Reading a nanobody interface on ClgR

Arginine is the most distinctive residue on this mostly helical face of the transcriptional regulator ClgR, where its positive charge recurs among exposed leucines and acidic side chains.

Target sequence: MVLVRQEIGDVLRDFRLQKGRTLRQVASKASVALGYLSEVERGQKEASSEILASVAEALDTPISVIMHEVGDRIAVLEGLSTPSVPDSLPDDLVAEFDADMMVR

Starting nanobody: QVQLQESGGGLVQAGSSLRLACAATGSINSKDEIGWYRQAPGKQRGMVAIILSGDRKFYADSVKGRFTISRDNAKNTVYLQMNSLKPEDTATYYCHADGGTSEGELDEDFDYWGQGTQVTVSS

Predicted complex (target, then binder):
């Protein structure tokens, strides 16, 4: 799924950069091709479960932490995360900001 | 091929500012990851600041609020503005580029390092 692929890639890249690692360092430690990891981070390829696990290990980060962050970002994009102020948002996830009720 | 040349290093007093420049020969793709790493004697090379396409920026915790990375694509140059310098910032500063492609075509040589510029901060 293109949306999920992009969010996974962004999260992996953000965690890598927060750890101060180059793409080459992580790719080498995870035993993945440099170009493949680049494409994964840029949302151009789907990472397999095995690749996700190897990259997570190379980042010293539990896969559950990575997937939780992915889920949180996707929830915001889907409008499932309600701002704490205001609590008057309609239960229609995409129609809150206008009269556009055709988004379902 | 991309070649990177750092400049702007020197000896300064604590509290001073310096601006490092990393000039690239060849084109740096707007999707490339470019930034600064530093290495003090006896230490591992560590990230200082990284700039991505769309001007997303990452900083090591030790430099947040003091260092600013920026890019001038017309000059093919990345800058590191270093304010409120501390003796702990003393290191060789290296420019690094990761020139991956948007189409997934990659070779093993797109990871490039400069020669380094020395920054020494005295008390």
């Amino acid at each position: 799924m293109v949306l999920v692929r992009q969010e996974i890639g962004d999260v992996l890249r953000d965690f890598r950069l927060q750890k101060g690692r180059t793409l080459r360092q992580v790719a080498s430690k995870a035993s993945v091709a440099l170009g493949y990891l680049s494409e994964v981070e840029r949302g151009q390829k789907e990472a397999s479960s095995e690749i996700l696990a190897s990259v997570a290990e190379a980042l010293d980060t539990p896969i559950s932490v990575i997937m939780h962050e992915v889920g949180d970002r996707i929830a915001v994009l889907e409008g499932l995360s309600t701002p704490s102020v205001p609590d008057s948002l309609p239960d229609d996830l995409v129609a809150e900001f206008d009269a556009d009720m055709m988004v379902r | 091929q991309v070649q990177l040349q750092e400049s702007g290093g020197g000896l300064v007093q604590a509290g001073s500012s310096l601006r490092l420049a990393c000039a690239a020969t060849g084109s740096i793709n707007s999707k490339d990851e470019i930034g600064w790493y530093r290495q003090a004697p006896g230490k591992q090379r560590g990230m200082v600041a990284i700039i991505l396409s769309g001007d997303r920026k990452f900083y090591a915790d030790s430099v947040k609020g003091r260092f600013t990375i920026s890019r001038d694509n017309a000059k093919n140059t990345v800058y590191l503005q270093m304010n409120s310098l501390k003796p702990e910032d003393t290191a060789t500063y290296y420019c690094h580029a990761d020139g991956g492609t948007s189409e997934g075509e990659l070779d093993e040589d797109f990871d490039y390092w400069g020669q380094g510029t020395q920054v020494t901060v005295s008390s």

Numbering runs sequentially along each chain, without an antibody scheme. The structures and every shift in binding are computed predictions, unconfirmed by measurement. All substitutions are in the nanobody, the binder. Each candidate is made from and compared with the current lead, initially the starting design.

1. What follows from T101→P + F110→L? Both lie in CDR3, where T101 grazes target R42 and Q44 and F110 rests on target L34. Result: The candidate is more likely to bind, by the model, and becomes the current lead. P101 packs against target R42, while L110 keeps the L34 contact. Binder D32 gains a salt bridge to target R13 and binder D107 a backbone hydrogen bond to target R24, though binder L106 and D111 lose some packing. Proline may steady the loop, but neither substitution is tested alone.

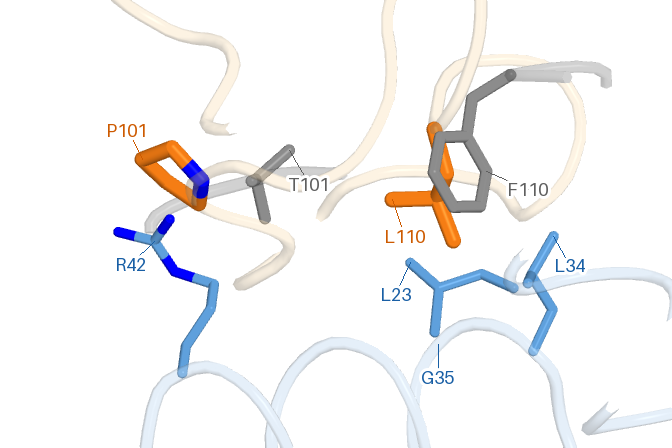
T101→P + F110→L near target L23, L34, G35 and R42, with old side chains gray, new ones orange and target residues blue. Here and below, any dashes link polar atoms that lie close in one sampled model; the text follows the consensus of the predictions, so the two can differ.

2. How does F58→H + D111→Q fare? In CDR2, F58 covers target D14, L17 and Q18; in CDR3, D111 forms a salt bridge with target R24. Result: The model makes binding far less likely. The pose shifts, H58 loses target Q18, and Q111 trades the salt bridge for a hydrogen bond while touching target L34. Binder H96 also leaves target T22. The smaller ring, the missing charge or both could be responsible.

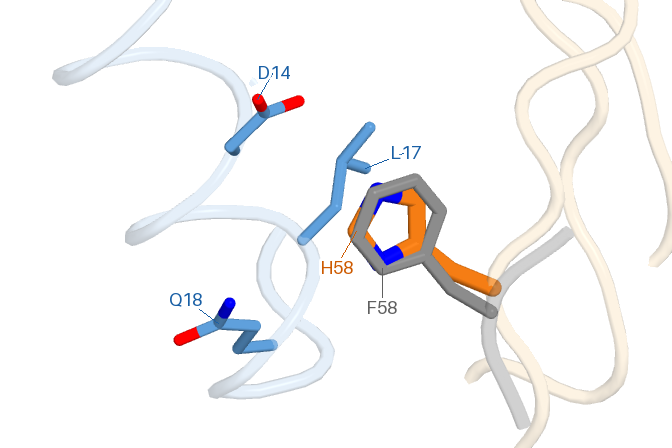
F58→H beside target D14, L17 and Q18.

3. What about L52→Y + R56→K in CDR2? L52 lies against target L17, and R56 pairs with target D14 near the like charge of target R73. Result: By the model, this candidate is less likely to bind. Y52 adds packing and a hydrogen bond to target R13, and K56 keeps the salt bridge, but binder D107 loses its bond to target R24. The local contacts do not explain the decline.

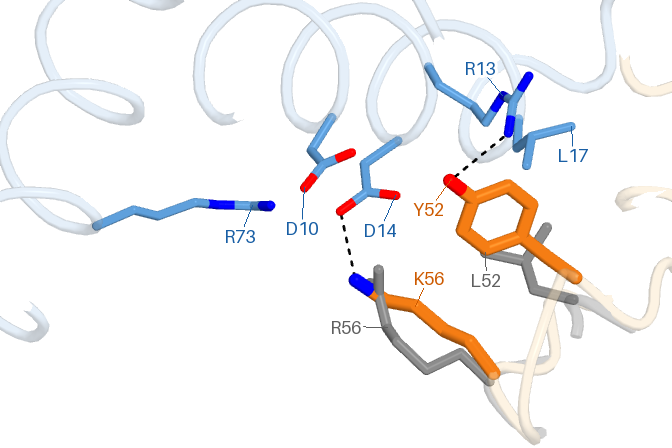
L52→Y + R56→K among target D10, R13, D14, L17 and R73.

4. What does D32→L do? This CDR1 aspartate forms salt bridges with target R13 and R42. Result: Predicted binding becomes far less likely. L32 finds no lasting contact with the target. As the only substitution, it suggests that a site flanked by arginines needs a negative charge, which leucine cannot supply.

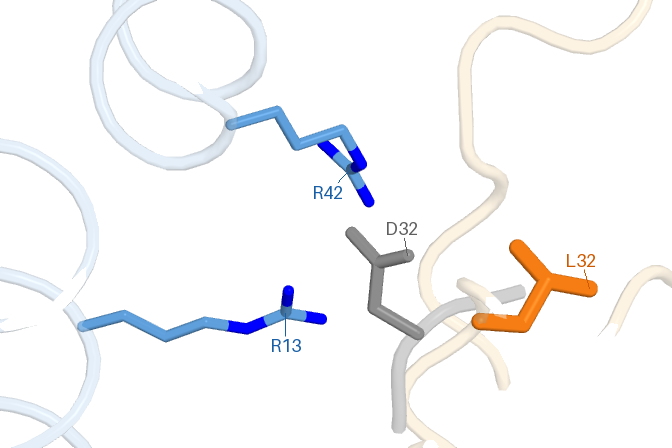
D32→L with target R13 and R42.

5. Where does S102→N + D107→E lead? In CDR3, S102 hydrogen-bonds to target E39, and D107 has a backbone hydrogen bond with target R24. Result: The model finds binding about as likely as before, so the current lead stays. N102 loses its contact, while E107 keeps the R24 bond, packs on target L34 and bonds to its backbone. Binder D32 loses its salt bridge to target R13. Gains and losses may cancel.

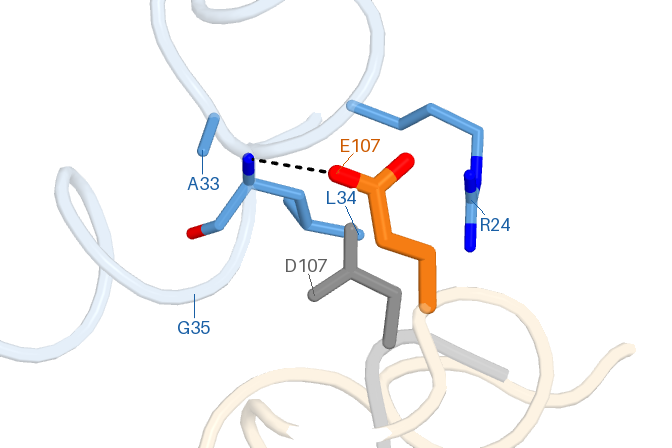
D107→E near target R24, A33, L34 and G35.

6. How does L52→T + D98→L compare? L52 in CDR2 touches target L17, and D98 in CDR3 sits against target L23. Result: This pair is more likely to bind, by the model, and is carried forward. T52 only brushes target R13 and L17, while L98 retains the L23 contact. Binder D32 and D107 add packing on target R42 and L34, respectively. Leucine plausibly suits a nonpolar neighbour better than aspartate, which is costly to take out of water, although T52 may contribute too.

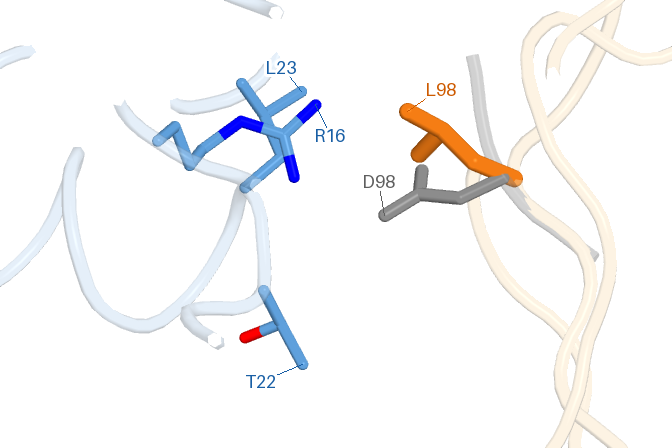
D98→L beside target R16, T22 and L23.

7. What happens with T52→H + L110→M? T52 makes slight contact with target R13 and L17, and L110 packs against target L34. Result: Binding is far less likely in the model. H52 packs on both of its neighbours and M110 reaches target G35 as well as L34. Binder P101 gains target S38 and E39, but binder D32 loses packing on target R42 and binder G100 its backbone bond there. The looser hold on R42 may matter; added contacts evidently need not help.

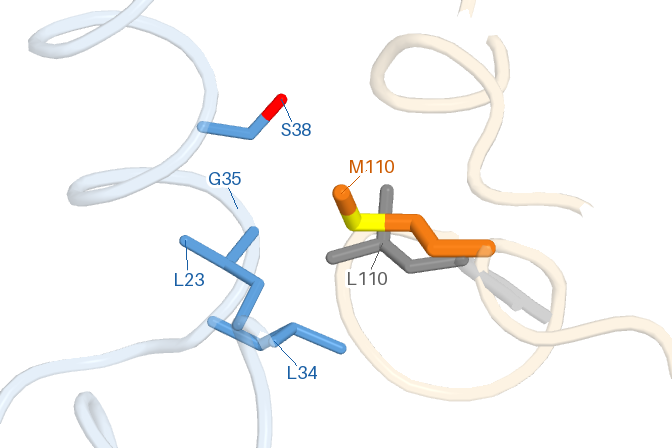
L110→M near target L23, L34, G35 and S38, with the old binder laid onto the new pose.

8. What is the effect of G100→R? This CDR3 glycine has a backbone hydrogen bond with target R42. Result: The computed likelihood of binding hardly moves, and the substitution is not kept. R100 packs against target R42, bringing like charges together, while binder P101 gains packing on target G35, S38 and E39. The packing may offset the repulsion and the lost bond.

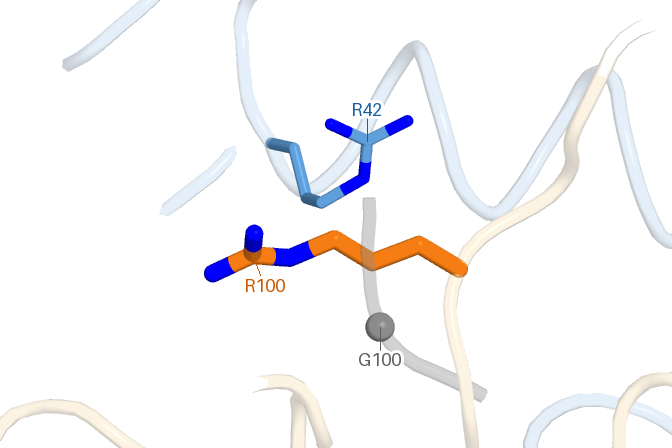
G100→R beside target R42, with the old binder laid onto the new pose.

9. How does E33→G + E108→D turn out? E33 in CDR1 forms a salt bridge with target R16, near the like charge of target E41; E108 in CDR3 just grazes target R24. Result: The candidate is far less likely to bind, by the model, which cannot place it reliably. Glycine removes a charge partner and loosens the backbone, making it a likelier cause than the conservative change at 108.

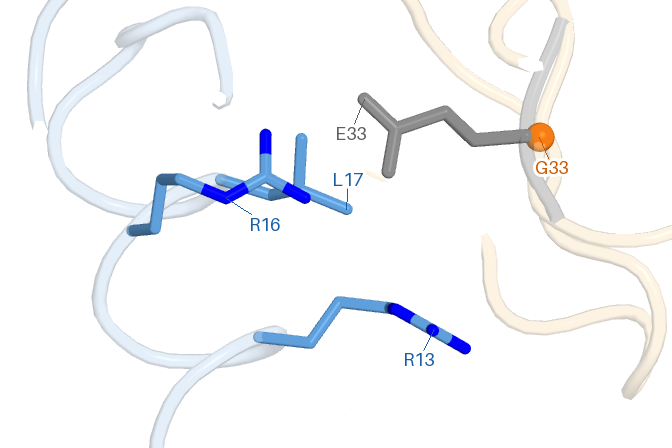
E33→G near target R13, R16 and L17, with the variant laid onto the earlier design's pose.

10. What comes of F58→Y? The CDR2 phenylalanine lies across target D14, L17 and Q18. Result: The model rates this candidate more likely to bind, and it becomes the current lead. Y58 preserves the packing and adds a hydrogen bond to target D14. With nothing else substituted, the gain probably comes from offering a hydroxyl to the carboxylate while keeping the ring.

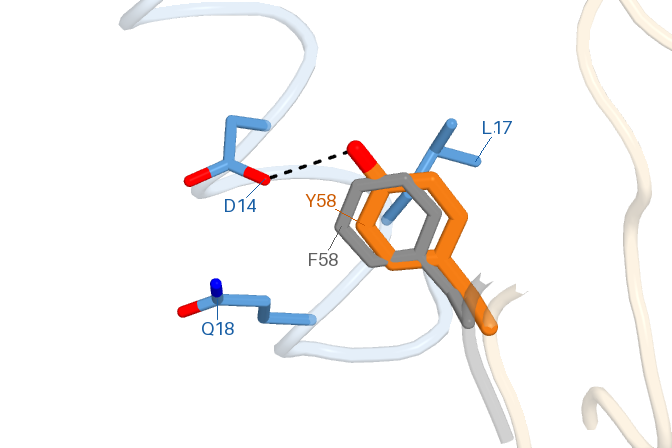
F58→Y against target D14, L17 and Q18.

11. What does S53→N + E103→P bring? Neither S53 in CDR2 nor E103 in CDR3 touches the target consistently. Result: Modelled binding is about equally likely, leaving the current lead in place. P103 stays clear, while N53 hydrogen-bonds to target R13. That arginine also gains packing from binder T52 and swaps its salt bridge from binder D32 to E33, keeping a backbone bond with D32. The contacts seem to be redistributed without net benefit.

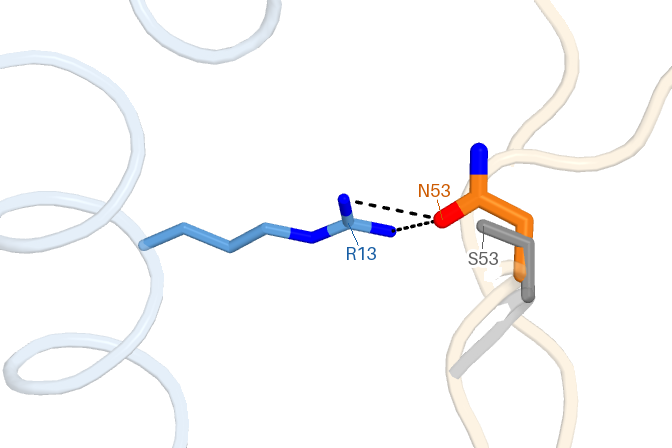
S53→N beside target R13.

12. What should be expected of E33→A + D111→Y? E33 pairs with target R16 and packs on target L17, while D111 pairs with target R24. Result: By the model, binding is far less likely, and no trustworthy pose emerges. Both substitutions remove an acid facing an arginine, so either or both could explain the loss.

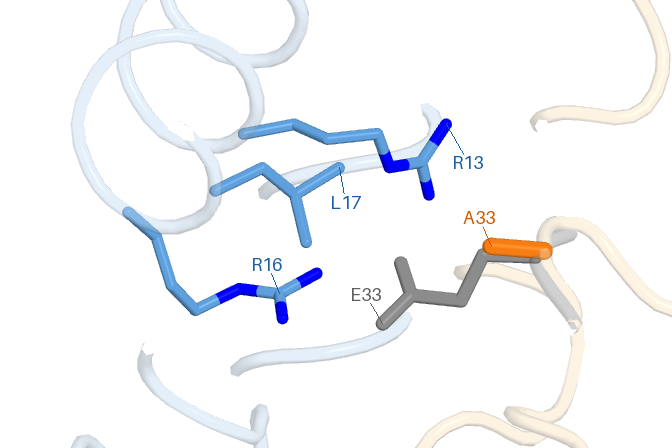
E33→A near target R13, R16 and L17, with the variant laid onto the earlier design's pose.

13. How does E33→D + Y58→E perform? E33 reaches target R16 and L17; Y58 hydrogen-bonds to target D14 and covers D14, L17 and Q18. Result: The model judges this pair far less likely to bind and leaves its position uncertain. Aspartate keeps the charge but may be too short, while E58 would replace a ring with a negative charge beside target D14. Their effects cannot be separated.

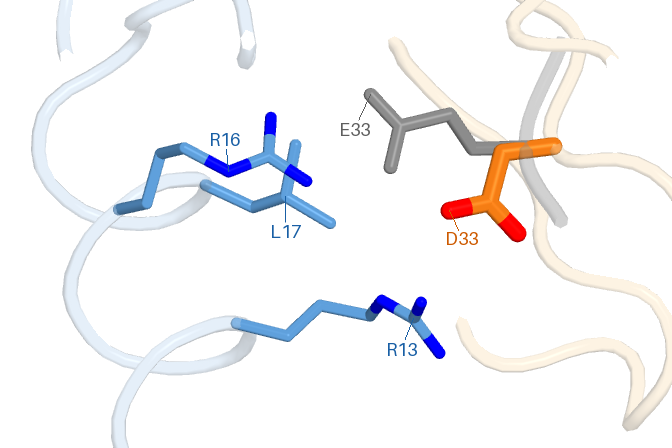
E33→D near target R13, R16 and L17, with the variant laid onto the earlier design's pose.

14. What changes with D32→F + E108→Y? D32 packs and forms salt bridges with target R13 and R42, whereas E108 has only a glancing contact with target R24. Result: The predicted chance of binding drops sharply. The pose moves, F32 has only a backbone bond to target R13, and Y108 holds no stable contact. Binder E33 picks up target R13, but binder I50, Y58 and D107 each lose a contact. As with D32→L, the missing charge is the likely culprit.

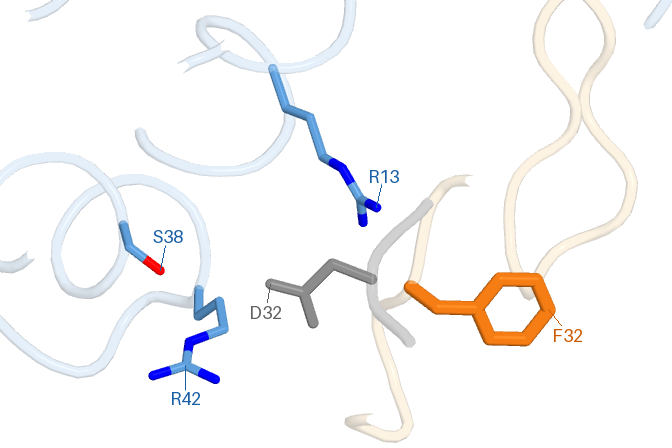
D32→F among target R13, S38 and R42.

15. What is the outcome of S53→N + G100→P? S53 has no regular target partner, and G100 now only skims target R42. Result: The candidate is about as likely to bind, by the model, and is not adopted. N53 brushes target R13 and P100 brushes R42, so these positions appear tolerant. Binder D32 again loses its R13 salt bridge without a clear net cost, hinting that its link to target R42 matters more.

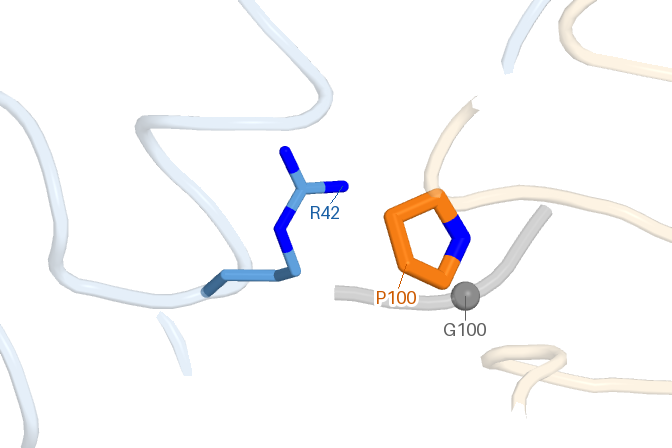
G100→P beside target R42.

16. How does D32→W + G99→Y do? D32 bridges target R13 and R42, and G99 in CDR3 lightly touches R42. Result: Binding becomes far less likely, by the model, with no dependable pose. Losing the aspartate fits the earlier results at 32, and the two bulky rings may also crowd target R42.

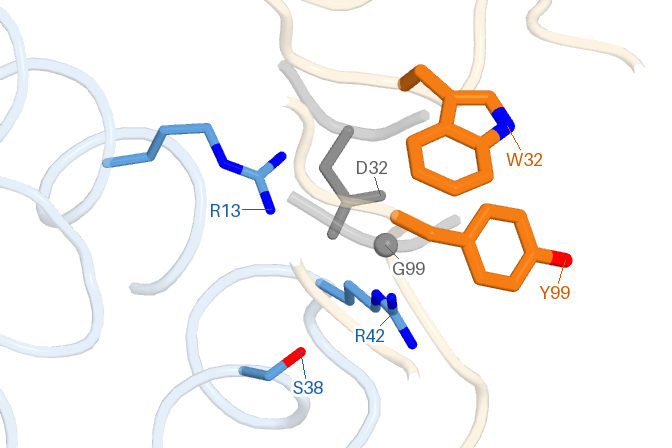
D32→W + G99→Y near target R13, S38 and R42, with the variant laid onto the earlier design's pose.

17. What follows from L98→I + D107→H in CDR3? L98 rests on target L23. D107 packs on target L34, has a backbone hydrogen bond with target R24 and bonds to the backbone of target G35. Result: This candidate is less likely to bind in the model and is dropped. I98 still meets target L23, but H107 makes no sustained contact. That points to position 107, though isoleucine's different branching could contribute.

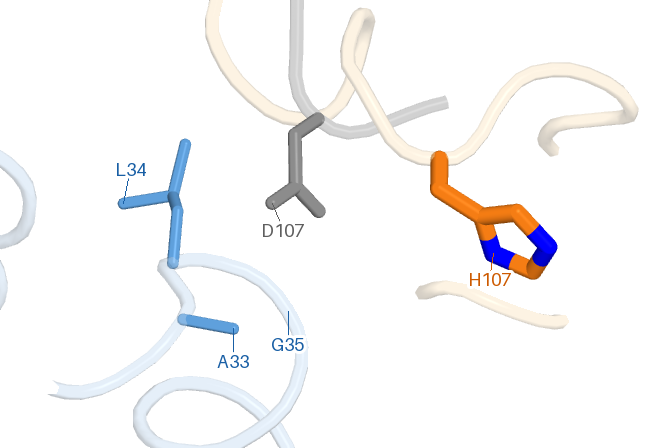
D107→H near target A33, L34 and G35.

The best design overall is candidate 10, carrying L52→T + F58→Y + D98→L + T101→P + F110→L. By the model, it is far more likely to bind than the starting nanobody, and its interface is predicted with confidence.

Final nanobody: QVQLQESGGGLVQAGSSLRLACAATGSINSKDEIGWYRQAPGKQRGMVAIITSGDRKYYADSVKGRFTISRDNAKNTVYLQMNSLKPEDTATYYCHALGGPSEGELDEDLDYWGQGTQVTVSS

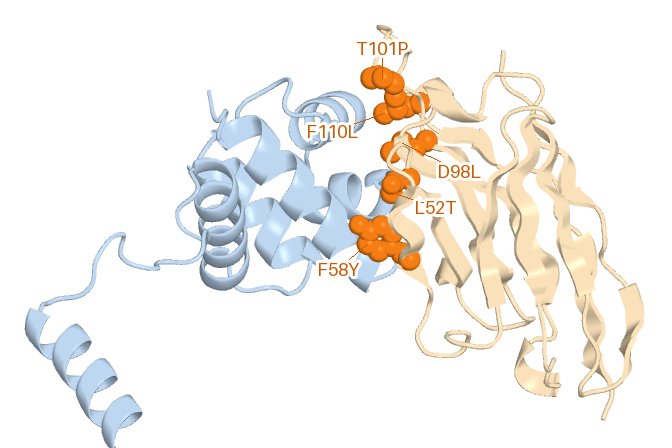
The final complex, with the target pale blue, the binder pale orange and side chains that differ from the start as orange spheres.

The predictions favor acids facing the target's arginines: binder D32 at R13 and R42, E33 at R16, and D111 at R24. The evidence is firmest for D32, since the other two are never substituted alone. Binder 107 also appears to suit an acid, aspartate or glutamate, bonding to the target backbone around L34 and G35.

Around target D14, L17 and Q18, they favor tyrosine at binder 58, which combines a ring with a hydrogen-bond donor, supported by binder R56 and I50. Leucines at binder 98 and 110 meet target L23 and L34, and proline at 101 accompanies a predicted gain. Binder Y37, H96 and W113 on target T22, and M47 on target G20, complete the interface but go untested.

The predictions argue against nonpolar replacements at binder 32 and, less directly, against shortening E33, neutralizing D111, placing histidine at 107, histidine or glutamate at 58, or a ring at 52. Binder positions 53, 100, 102 and 103 appear to leave room for variation.